User: The target is the addiction module toxin RelE from Thermococcus.

Target sequence: MSFRVIIGKNAEKGIRNLPPAHLNRFAELVEALKINPVPVESFDVKKMRGSDRAYRVRLGSYRVLYTVHWDEDTVVILKVEPRERAYR

Starting nanobody, numbered sequentially: EVQLVESGGGLVKPGGSLRLSCAASGRTSSIWLMAWFRQAPGKEREFVSAINWFGKTEYADSVKGRFTISRDNAKNSLYLQMNSLRAEDTAVYYCAADRDALPSPKPRDYAYWGQGTLVTVSS

Predicted complex (target, then binder):
Amino acid sequence: MSFRVIIGKNAEKGIRNLPPAHLNRFAELVEALKINPVPVESFDVKKMRGSDRAYRVRLGSYRVLYTVHWDEDTVVILKVEPRERAYR
Amino acid sequence: EVQLVESGGGLVKPGGSLRLSCAASGRTSSIWLMAWFRQAPGKEREFVSAINWFGKTEYADSVKGRFTISRDNAKNSLYLQMNSLRAEDTAVYYCAADRDALPSPKPRDYAYWGQGTLVTVSS
Repeated sequence: MSFRVIIGKNAEKGIRNLPPAHLNRFAELVEALKINPVPVESFDVKKMRGSDRAYRVRLGSYRVLYTVHWDEDTVVILKVEPRERAYR
Repeated sequence: EVQLVESGGGLVKPGGSLRLSCAASGRTSSIWLMAWFRQAPGKEREFVSAINWFGKTEYADSVKGRFTISRDNAKNSLYLQMNSLRAEDTAVYYCAADRDALPSPKPRDYAYWGQGTLVTVSS
């Protein structure tokens, strides 16, 4: 069993703008999501509150938001963005 | 809208080489996966090779070691270097693209298709 990994419209620019080290790590995440959409053993994955299908992954100073559509064996990458500092 | 246009097909003798190109235009920011398929007369369209934006490649067993896929993300272009060509490689070669991040051998997984370029390998 394997998952498709679809790049959502709102994630496209964020991925292209990743620094090389983060881009390499993102590419590894995509390969991991194919096999296991919640790859907690290799990545810092958290389930988002109030959703049964949304997750975030921390990649250093960036985060990746994605959804898992279990009934269609599909992961959709929703956004890739710098981790926000709420106050400073 | 994405448009794909193939070029580089032609007639070549067995053992020869050709380089195919595919130029993408339109909303190319949605293209994360690109691939080559081929269709010989009387046969189903078959997978040749795919490459994603990150450089991950897949090849059909029948072309491994002879064909090399590559892409230029800045130019939104896809290439296929075909070496050691055989009569069995004769087909119309199609460029395909999709927003999926992972290579797939299935034609139905690709949203965009070119018109094809004919490759004939014959004495």

Model: All structures and binding outcomes here are computed from modelled interfaces, not measured.

User: What does L102→I in the binder's CDR3 do?

Model: This design comes out far ahead of the start in the prediction. Leucine rests against the target's strand residue V5 and helix residues V30 and K34. Isoleucine keeps V5 and K34 but leaves V30, while binder R99 gains packing against target I7. Branching nearer the backbone may suit this spot, though the contacts don't explain so large a gain. The edit is carried forward.

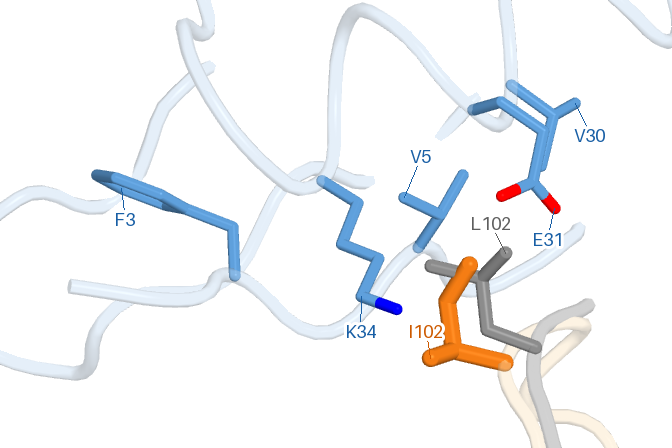
L102→I, with the old side chain gray, the new one orange, and target residues including V5, V30 and K34 blue. Throughout, dashed lines are the polar contacts of just the one model drawn; a bond that most other predictions lack is treated as absent in the text.

User: What about W32→E in CDR1?

Model: It is a much poorer predicted binder than the best design so far. Tryptophan spans target I7, E12, I15 and R16, whereas the glutamate design cannot be placed reliably. A negative charge probably sits badly beside those isoleucines and the acidic E12.

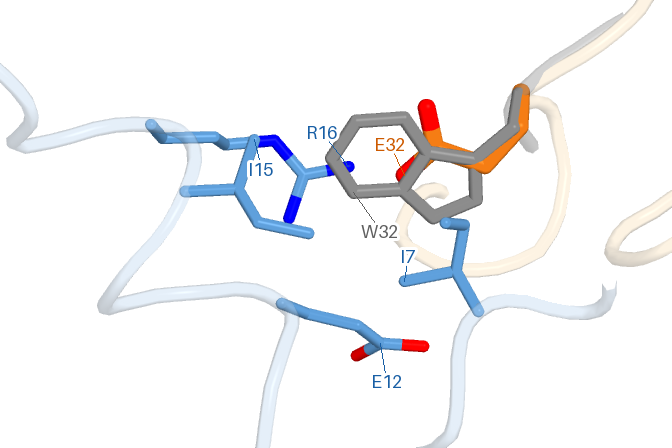
W32→E, overlaid on the earlier pose, with target I7, E12, I15 and R16.

User: And A101→L in CDR3?

Model: The prediction is about level, so alanine stays. Leucine preserves the backbone hydrogen bond with target V5 and reaches I7 and V30. Elsewhere, binder I102 gains target R4, binder R99 trades packing for a backbone hydrogen bond with target I7, and binder F54 loses target I15. These gains and losses may cancel.

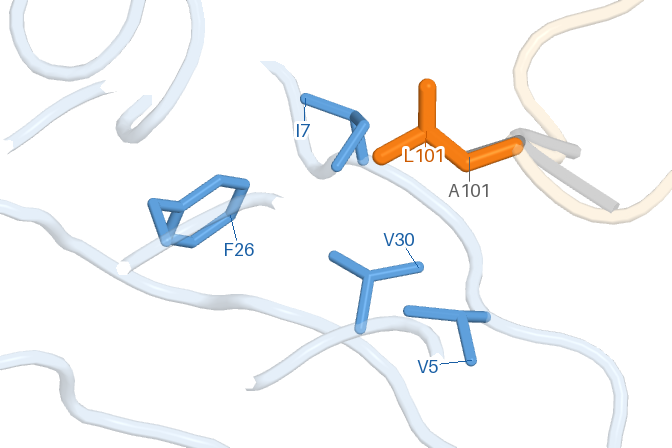
A101→L beside target V5, I7, F26 and V30.

User: How does I102→E fare?

Model: It falls far behind in the prediction. Isoleucine lies against target V5 and K34, but with glutamate no dependable binding arrangement emerges. Although K34 offers an opposite charge, the site seems to call for nonpolar contact with the valine and the lysine's carbon chain.

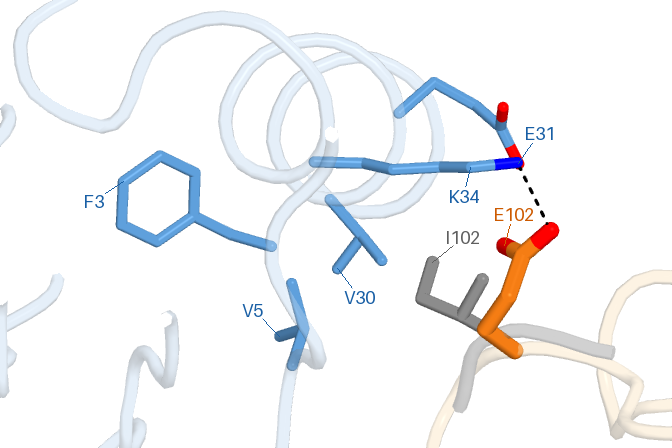
I102→E near target V5, V30, E31 and K34.

User: What happens with F54→M in CDR2?

Model: Predicted binding is much poorer. Phenylalanine nestles among the target's helical residues I15, L23, F26, A27 and V30, and the methionine design has no trustworthy placement. Methionine is also hydrophobic, so this patch probably needs the breadth and rigidity of a ring.

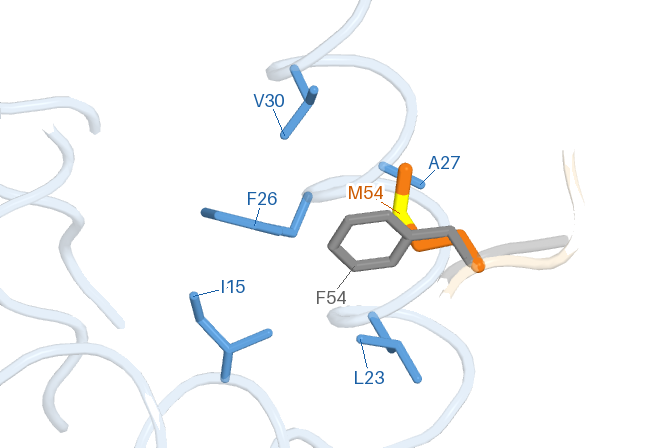
F54→M, overlaid on the earlier pose, among target I15, L23, F26, A27 and V30.

User: What does D100→N in CDR3 change?

Model: It comes out ahead in the prediction and joins I102 in the best design so far. Like aspartate, asparagine lies against target R4 and I6 and hydrogen-bonds to the backbone of V5. The salt bridges from binder positions 100 and 98 to target R4 both disappear, but binder I102 now touches R4, and binder R99 gains a backbone-to-backbone hydrogen bond with target I7. A neutral amide may let the loop settle better along the target's strand, outweighing the lost charge pairs.

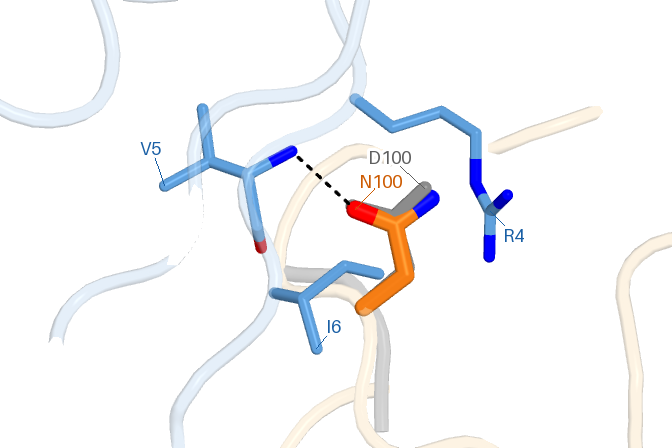
D100→N alongside target R4, V5 and I6.

User: And its neighbour, R99→S?

Model: Predicted binding hardly changes, and arginine is retained. Arginine contacts target I6 and I7, hydrogen-bonds to the I7 backbone and forms a salt bridge with E12. Serine keeps only the backbone-to-backbone bond with I7, which suggests that the main chain does the important work here.

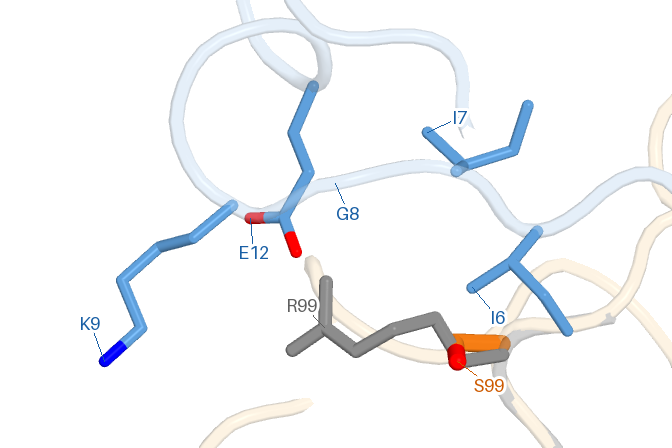
R99→S with target I6, I7 and E12.

User: How about R99→K?

Model: This design roughly ties with the best design so far in the prediction and is not adopted. Lysine holds on to target I6 and the backbone pairing with I7, but loses the other I7 contacts and the E12 salt bridge. As with serine, that bridge looks dispensable.

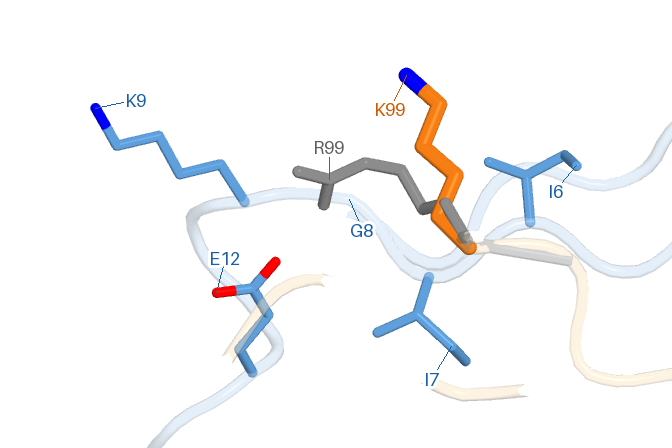
R99→K with target I6, I7 and E12.

User: What comes of S29→N in CDR1?

Model: There is little predicted difference, so serine stays. Serine hydrogen-bonds to target E12 and, through its backbone, to R16. Asparagine keeps the backbone bond and exchanges the E12 bond for packing and further hydrogen bonding with R16, apparently an even trade.

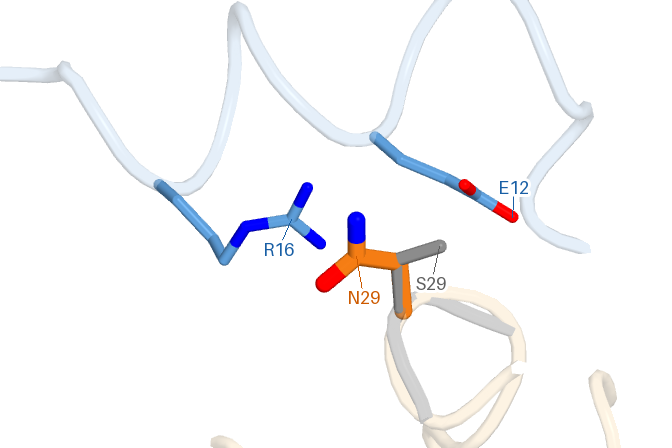
S29→N next to target E12 and R16.

User: Where does W32→F land?

Model: It lands behind the best design so far in the prediction. Phenylalanine still covers target I7, E12 and I15 but loses R16. Tryptophan's larger ring system probably earns its place by reaching that arginine as well.

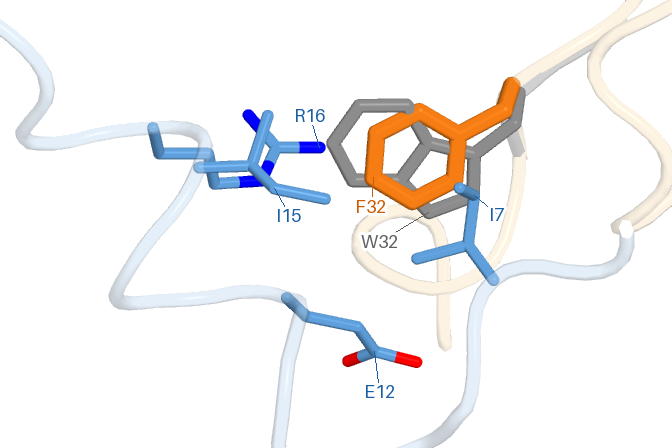
W32→F against target I7, E12, I15 and R16.

User: And K56→N in CDR2?

Model: That makes a far poorer predicted binder. Lysine rests against target E31, and asparagine hydrogen-bonds to it instead. Losing a positive charge near this glutamate may be the cost, since the pair forms a salt bridge in the starting design, but the contacts alone don't account for the size of the drop.

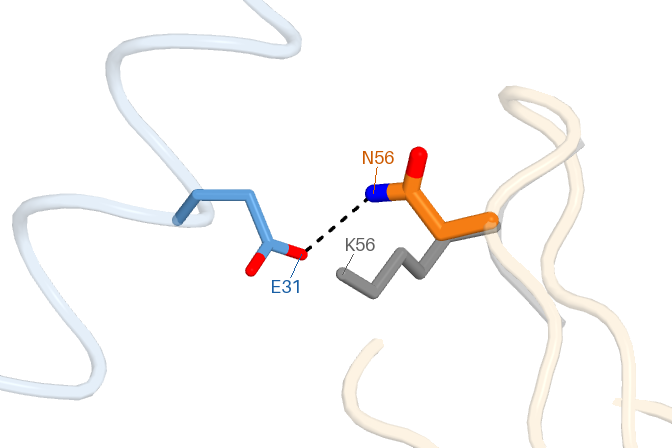
K56→N facing target E31.

User: What does S29→T do?

Model: The prediction stays about even, and serine again remains. Threonine keeps the hydrogen bond to target E12 and the backbone bond to R16, and adds packing against R16. As with asparagine, extra contact with that arginine seems to bring little.

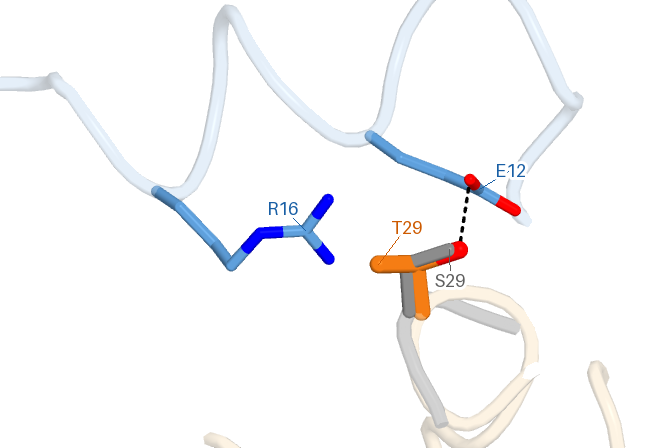
S29→T next to target E12 and R16.

User: What about I102→E, now with N100 in the binder?

Model: It comes out far behind in the prediction again. Isoleucine here touches target R4, V5 and K34, while the glutamate design finds no convincing fit. Removing the nearby negative charge at binder position 100 does not appear to make room for one at 102.

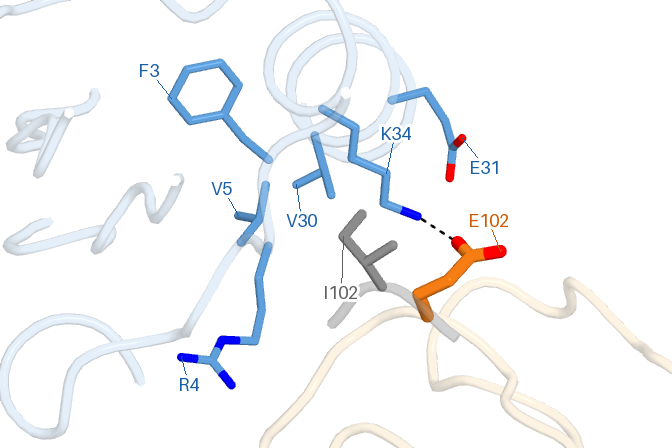
I102→E near target R4, V5, V30, E31 and K34.

User: How does A101→R compare?

Model: It is a much poorer predicted binder. Alanine touches target I7 and pairs its backbone with V5, and with arginine the binding geometry becomes uncertain. Leucine is tolerated here, so arginine's charge or greater length is a likelier cause than added bulk as such.

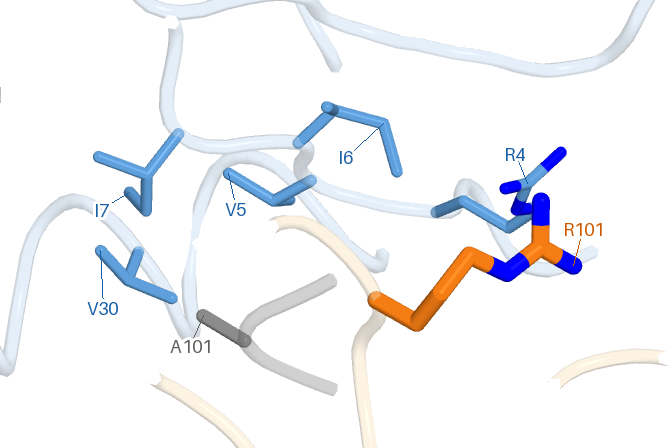
A101→R, overlaid on the earlier pose, with target R4, V5, I7 and V30.

User: And I31→E in CDR1?

Model: The prediction puts it far behind. Isoleucine only grazes target R16, yet the glutamate design cannot be positioned with confidence. So slight a contact doesn't explain the result. Isoleucine may support the loop's shape, or the new charge may be repelled by target E12.

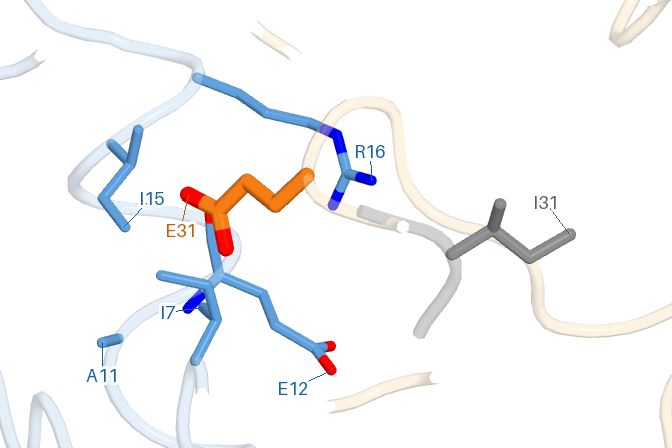
I31→E, overlaid on the earlier pose, near target E12, I15 and R16.

User: What happens with W32→A?

Model: This design trails by a wide margin in the prediction. Tryptophan's contacts with target I7, E12, I15 and R16 give way to an interface too uncertain to describe. Alanine adds no charge, so losing the ring's surface seems damaging enough by itself.

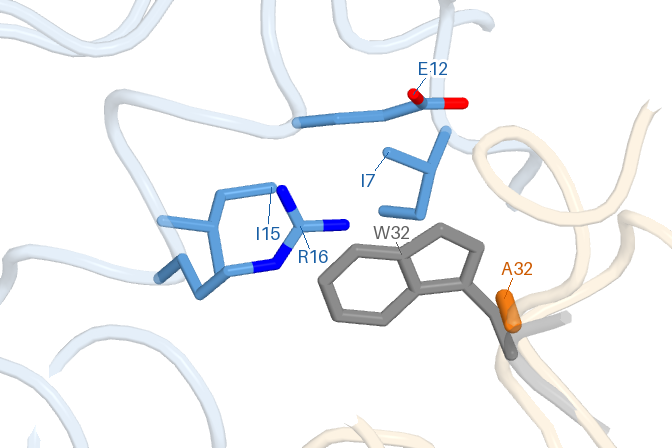
W32→A against target I7, E12, I15 and R16.

User: And W32→M?

Model: Predicted binding is far poorer here too, with no reliable placement over target I7, E12, I15 and R16, where tryptophan sits. A flexible hydrophobic chain apparently cannot stand in for a flat ring, which fits phenylalanine being the least harmful replacement.

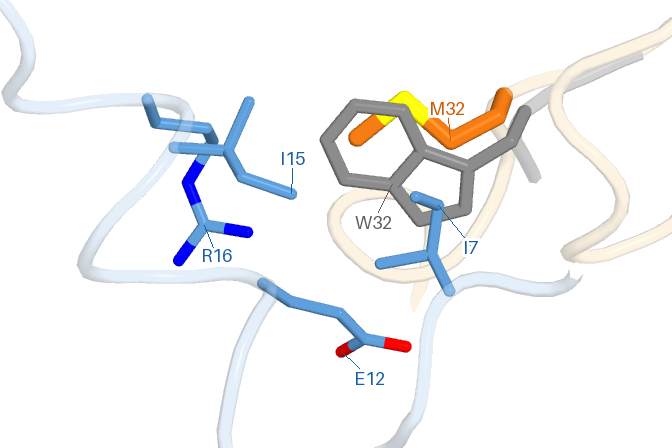
W32→M against target I7, E12, I15 and R16.

User: Which design is best overall, and what does this target want from a binder?

Model: The best carries L102→I and D100→N. It comes out far ahead of the start in the prediction, with a confidently modelled interface.

Its sequence: EVQLVESGGGLVKPGGSLRLSCAASGRTSSIWLMAWFRQAPGKEREFVSAINWFGKTEYADSVKGRFTISRDNAKNSLYLQMNSLRAEDTAVYYCAADRNAIPSPKPRDYAYWGQGTLVTVSS

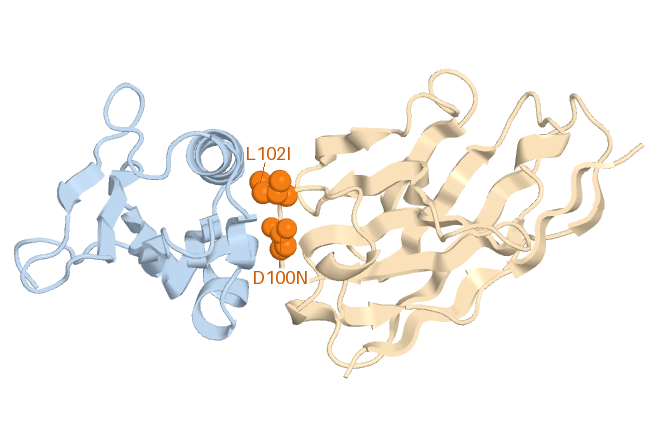
The whole final complex, with the target pale blue, the binder pale orange, and the side chains from L102→I and D100→N as orange spheres.

The predictions favor aromatic rings over the target's hydrophobic surface: tryptophan at binder position 32, across target I7, E12, I15 and R16, and phenylalanine at 54, among target I15, L23, F26 and A27. They also favor a CDR3 that pairs its backbone with target V5 and I7, with asparagine rather than aspartate at 100, alanine or leucine at 101, and isoleucine rather than leucine at 102.

Binder K56, beside target E31, is worth keeping, as is binder I31 despite its minimal contact. There is more freedom at binder positions 29 and 99, where every replacement tried preserves the backbone hydrogen bond and leaves predicted binding about the same. The choices to avoid, by these predictions, are glutamate at binder positions 31, 32 or 102, arginine at 101, asparagine at 56, and giving up the ring at 32 or 54.